# Side-chain swaps in an antibody Fv against a BrnT family toxin

This site on a bacterial BrnT family toxin poses a mixed chemical problem: a loop displays proline and tyrosine rings, while a nearby helix carries charged side chains. An antibody must cover the nonpolar surface while accommodating polar groups that would otherwise bond to water.

Target sequence: MRYDFEWDPVKAKQNLRKHTISFQRAATIFRDPYMVSIFDEEHDETEERWVTIGIDEHHILLVVSHTFRQYSETTCTIRIISARKATTRERKQYEEGNS

Starting Fv: VH: EVQLVQSGAEVKKPGSSVKVSCKASGGTLNKYPLSWVRQAPGQGLEWMGVILPINGNTNYAQKFQGRVTITADESTSTAYMELSSLRSEDTAVYYCARHKGNSRALAYWGQGTLVTVSS VL: NFMLTQPHSVSESPGKTVTISCTRSSGDIGSSSVQWYQQRPGSAPTTVIYEDNKRFSGVPDRFSGSIDSSSNSASLTISGLKTEDEADYYCQSYDYSTLSMVFGGGTKLTVL

HC and LC denote the antibody's heavy and light chains, each numbered sequentially. All structures and binding outcomes are predictions, with no experiment behind them. Each variant is made from, and compared with, the best design so far, called the reference.

## HC L52→M

Predicted affinity improves over the starting design with HC L52→M. Both side chains rest against target P33 from CDR-H2, so the flexible methionine may simply fit the ring better. Elsewhere, HC N102 gains a hydrogen bond to the target Y34 backbone, and HC N59 leaves target P33. The swap is kept.

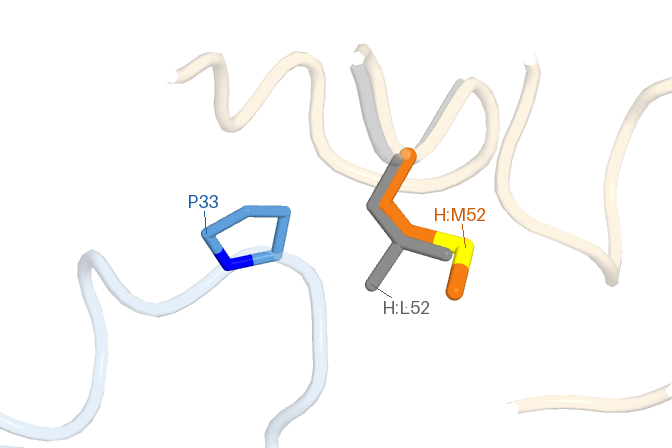
HC L52→M is shown beside target P33, with the old side chain gray, the new one orange and the target blue. Only one of the repeated predictions is pictured each time, with dashes for its possible hydrogen bonds; the text counts only contacts that most of the models share.

## LC S33→K, T98→L and L99→G

Modelled binding deteriorates sharply with LC S33→K, T98→L and L99→G. In the reference, LC L99 in CDR-L3 lies against target I55 and H59, while the other two positions make no steady contact. The variant cannot be placed reliably. Losing the leucine's nonpolar surface is a plausible cause, but no swap is isolated. The reference stands.

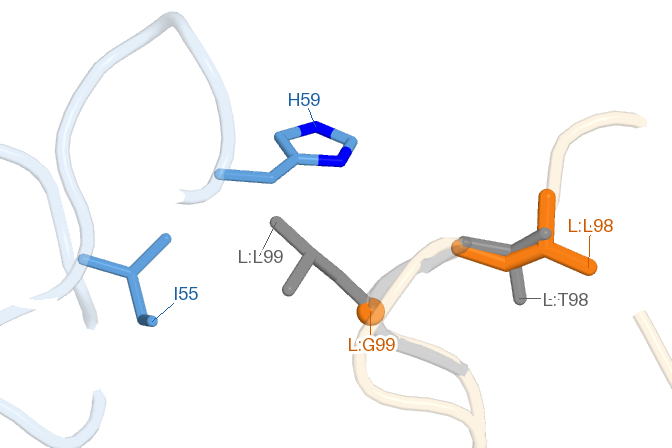
LC L99→G and T98→L are overlaid on the reference pose near target I55 and H59.

## LC Y94→F

With LC Y94→F, the antibody is expected to bind less tightly. This CDR-L3 ring meets target Y34 with or without its hydroxyl. LC L99 loses contact with target H59, but the contacts at the swapped position do not explain the decline. Tyrosine stays.

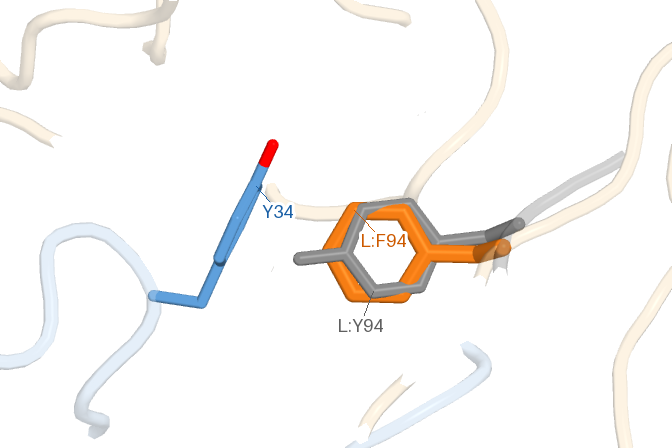
LC Y94→F is shown beside target Y34.

## HC P33→L and N102→S

The predicted effect of HC P33→L with N102→S on affinity is beneficial. In CDR-H1, proline touches only target Y34, whereas leucine also reaches target P33. In CDR-H3, HC 102 gives up its packing and hydrogen bond with target Y34 and bonds instead to the target N98 backbone.

HC N59 returns to target P33, and the LC S33 backbone bonds to target E95, although LC E51 now sits near the like-charged target E96. Broader nonpolar coverage and the new backbone pairing may both contribute. Both swaps carry forward.

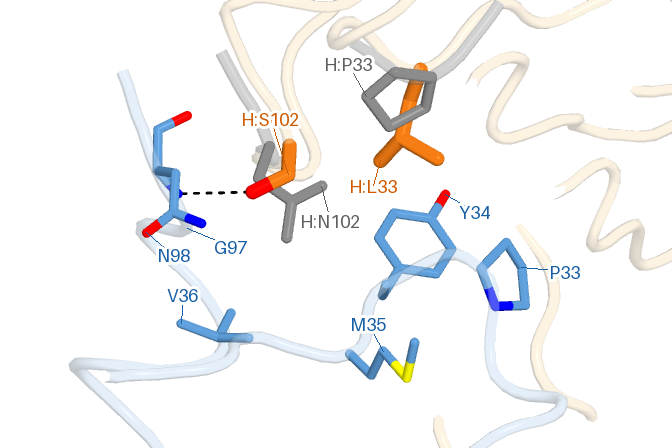
HC P33→L and N102→S are shown with target P33 to V36, G97 and N98.

## LC Y94→F alongside HC L33 and S102

Under LC Y94→F, computed affinity now goes up. The ring still meets target Y34, while LC Y96 gains contact with target R91 and HC H99 leaves target Y34. Only the two HC swaps distinguish this variant from the earlier one with phenylalanine, so they presumably alter the surroundings of target Y34 enough to change which ring fits best. LC F94 joins the reference.

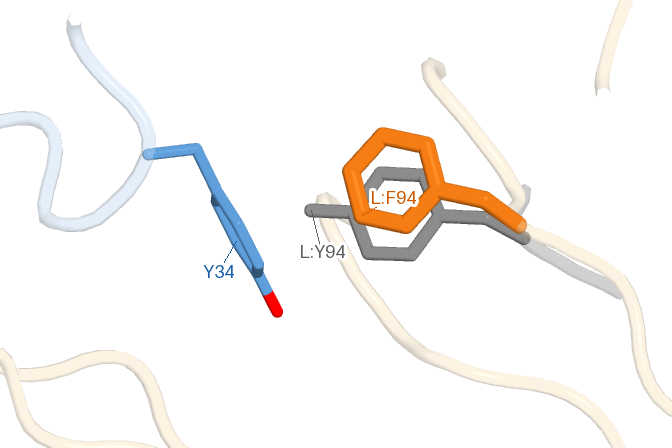
LC Y94→F is drawn with target Y34.

## LC S33→E and Y96→A

Introduced together, LC S33→E and Y96→A are a large setback for predicted binding. Both original residues hydrogen-bond to target E95, and LC Y96 also lies across target I55, R91, Y94 and E95. No dependable pose emerges for the variant. Alanine removes a broad ring, and glutamate could repel target E95, so either may be responsible. Neither is kept.

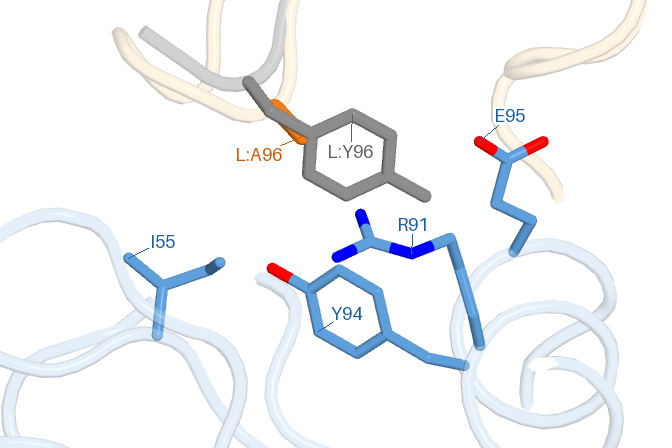
LC Y96→A is overlaid on the reference pose with target I55, R91, Y94 and E95.

## HC M52→L and LC F94→Y

Predicted affinity is greatly diminished by HC M52→L with LC F94→Y. The restored residues keep the same partners, target P33 and Y34 respectively. HC H99 regains target Y34 and HC R104 bonds to target Y94, but HC V50 loses target P33 and LC Y96 loses target R91. The lost packing may outweigh the gains, and the result agrees with the earlier benefits of methionine and phenylalanine, which both stay.

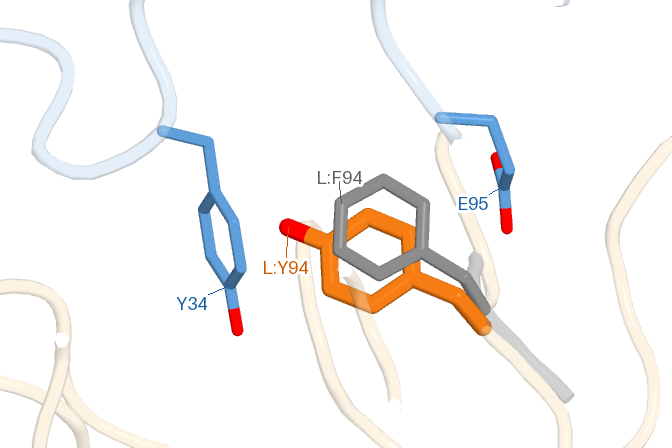
LC F94→Y is shown with target Y34 and E95.

## LC L99→I

Modelled binding holds about steady with LC L99→I. Isoleucine keeps leucine's contact with target I55 and adds target H59. LC S32 also bonds to target E95, and LC F94 reaches target I55. These additions bring no clear benefit, suggesting that either branched side chain serves here. The reference keeps leucine.

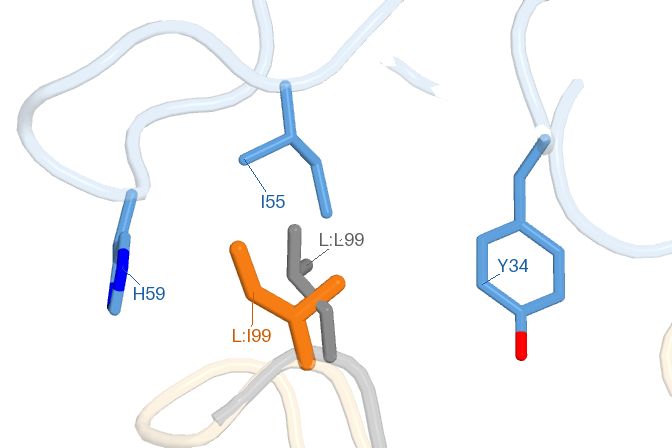
LC L99→I is shown among target Y34, I55 and H59.

## HC R104→Q

With HC R104→Q, the antibody is expected to bind far less tightly. The CDR-H3 arginine spans target Y34, Y94 and E95, linking loop and helix. Glutamine retains only target Y34, and LC Y96 loses target I55. Arginine's reach, and perhaps its positive charge beside an acidic helix, appears important, and it remains in place.

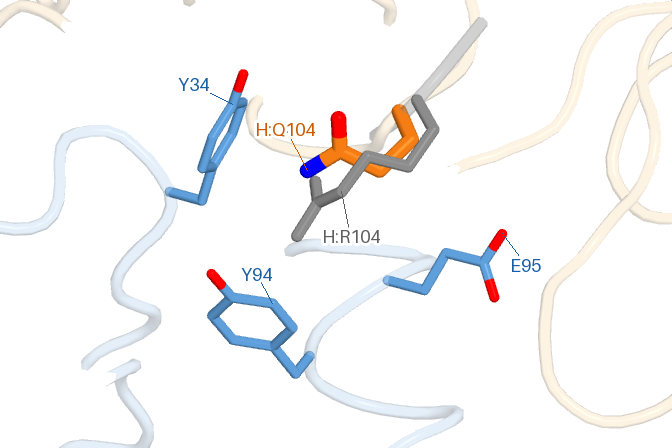
HC R104→Q is shown with target Y34, Y94 and E95.

## HC S102→N

Little effect on affinity is expected from HC S102→N. Asparagine loses serine's backbone-to-backbone pairing with target N98, but still hydrogen-bonds to that residue and also touches target G97. Either small polar residue seems adequate, which hints that HC L33 drives the earlier paired gain. Serine stays.

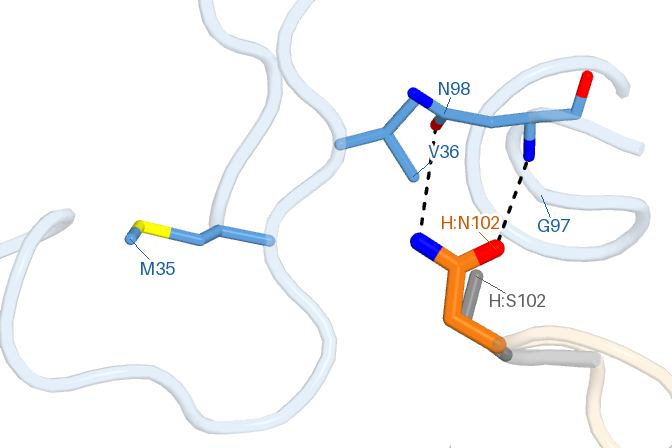
HC S102→N is shown with target M35, V36, G97 and N98.

## LC S33→N

Under LC S33→N, predicted affinity is essentially unchanged. This CDR-L1 position loses its side-chain hydrogen bond to target E95 but keeps the one from its backbone. The serine hydroxyl therefore appears dispensable. The swap is not adopted.

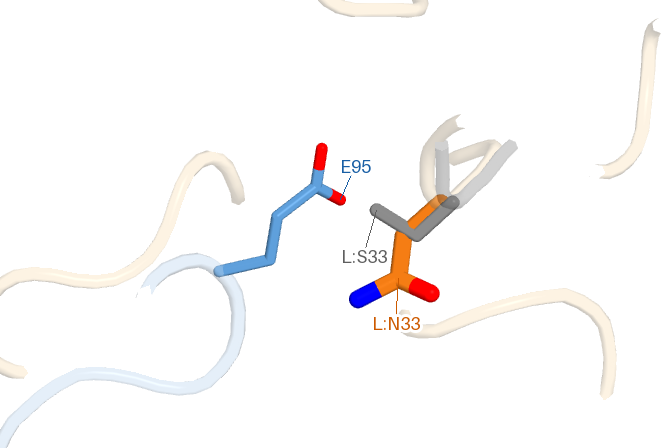
LC S33→N is shown beside target E95.

## HC A105→V, LC S33→L and LC M101→L

Introduced together, HC A105→V, LC S33→L and LC M101→L improve predicted binding. LC L33 keeps the backbone bond to target E95 and replaces the hydroxyl's bond with packing against that residue. Before and after, HC 105 has no steady target contact and LC 101 only grazes target Y34. LC L99 gains contact with target Y34. The benefit could come from direct packing or from better support of the antibody's loops, and no single swap can be credited. All three carry forward.

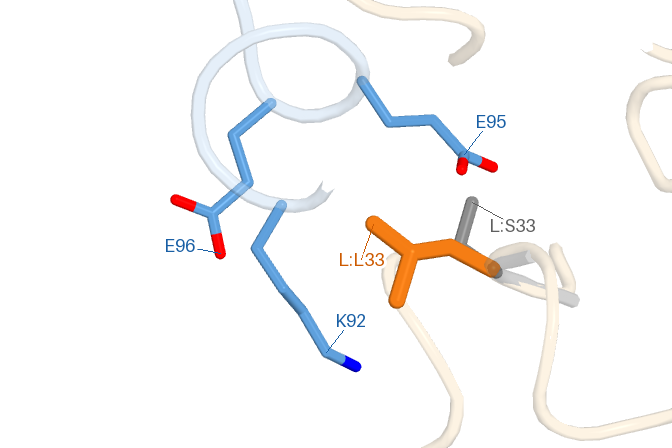
LC S33→L is shown with target K92, E95 and E96.

## HC S102→N and S103→Y

Computed affinity falls far below the reference with HC S102→N and S103→Y. HC 103 moves from target E96 to target Y34, Y94 and E95, while HC 102 loses its bonds to target N98 and only brushes target E95 to G97. HC R104 leaves target Y34 and shifts its hydrogen bond from the backbone of target Y94 to that of E95. HC V50 also loses target P33.

New contacts from HC G101 to target N98 and from HC N57 to target D32 evidently do not compensate. Since the asparagine alone is neutral in the previous reference, the likelier cause is tyrosine crowding the arginine's site. Neither swap is kept.

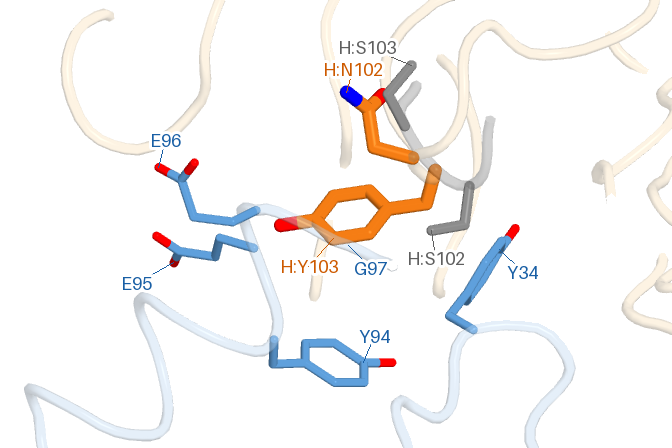
HC S102→N and S103→Y are shown with target Y34 and Y94 to G97, with the reference overlaid on the variant's pose.

## HC S103→F, LC F94→Y and LC Y96→K

Modelled binding deteriorates severely with HC S103→F, LC F94→Y and LC Y96→K. In the reference, HC S103 touches target E96, LC F94 meets target Y34, and LC Y96 covers target R91, Y94 and E95. The variant's placement is too uncertain to assign contacts. Added bulk at HC 103, the restored hydroxyl at LC 94 and the lost ring at LC 96 could each contribute. The reference stands.

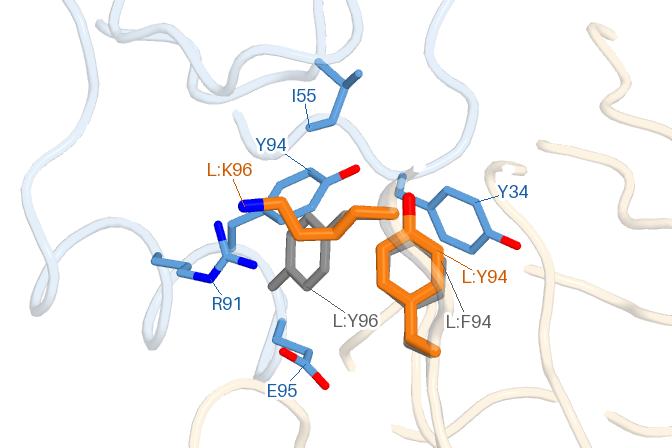
LC Y96→K and F94→Y are overlaid on the reference pose with target Y34, I55, R91, Y94 and E95.

## HC N57→S

With HC N57→S, the antibody is expected to bind less tightly. The CDR-H2 asparagine hydrogen-bonds to the target F30 backbone and lies against target R31 and P33. Serine keeps only the proline contact, probably because it is too short to reach the others. Asparagine stays.

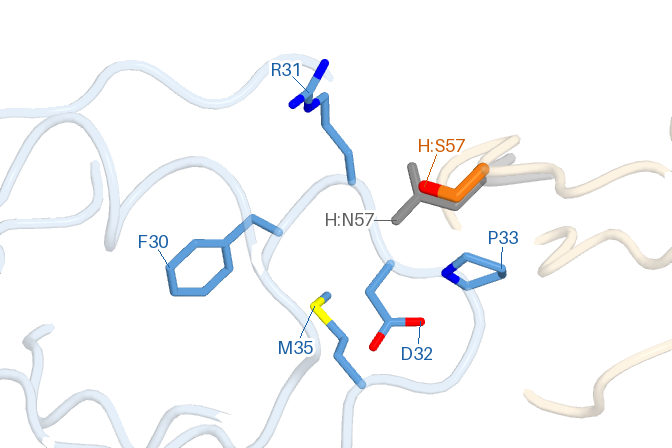
HC N57→S is shown with target F30 to P33 and M35.

## The resulting design

The best design combines HC P33→L, L52→M, N102→S and A105→V with LC S33→L, Y94→F and M101→L. Its predicted binding is far better than the starting design's, and its interface is modelled with confidence.

Final Fv: VH: EVQLVQSGAEVKKPGSSVKVSCKASGGTLNKYLLSWVRQAPGQGLEWMGVIMPINGNTNYAQKFQGRVTITADESTSTAYMELSSLRSEDTAVYYCARHKGSSRVLAYWGQGTLVTVSS VL: NFMLTQPHSVSESPGKTVTISCTRSSGDIGSSLVQWYQQRPGSAPTTVIYEDNKRFSGVPDRFSGSIDSSSNSASLTISGLKTEDEADYYCQSFDYSTLSLVFGGGTKLTVL

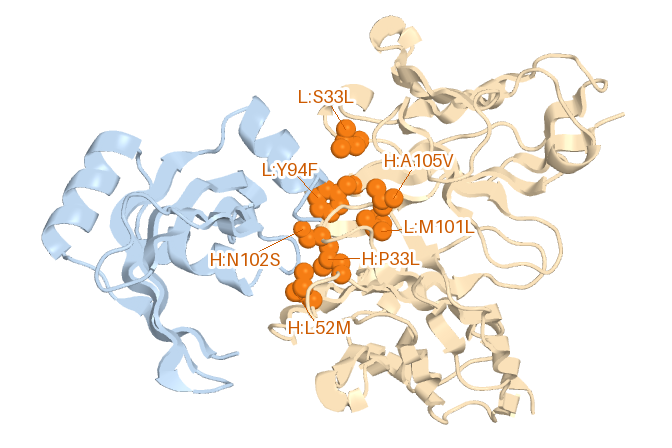
The whole complex shows the target in pale blue and the antibody in pale orange, with side chains that differ from the start as orange spheres.

## What this target wants from a binder

The predictions favor nonpolar coverage of target P33 and Y34, supplied by HC L33, V50 and M52 and by LC F94, although phenylalanine is preferred only after the swaps at HC 33 and 102. Beside target I55, LC 99 accepts leucine or isoleucine.

At the helix around target E95, they favor a long, positive arginine at HC 104 and, on evidence from combined swaps, tyrosine at LC 96. LC 33 bonds through its backbone and accommodates serine, asparagine or leucine. Exposed target backbone suits polar partners: asparagine at HC 57 for target F30, and serine or asparagine at HC 102 for target N98.

The predictions disfavor shortening HC R104 or N57. Aromatic bulk at HC 103, charge at LC 33, glycine at LC 99 and loss of the LC 96 ring are also suspect, though each occurs only alongside other swaps.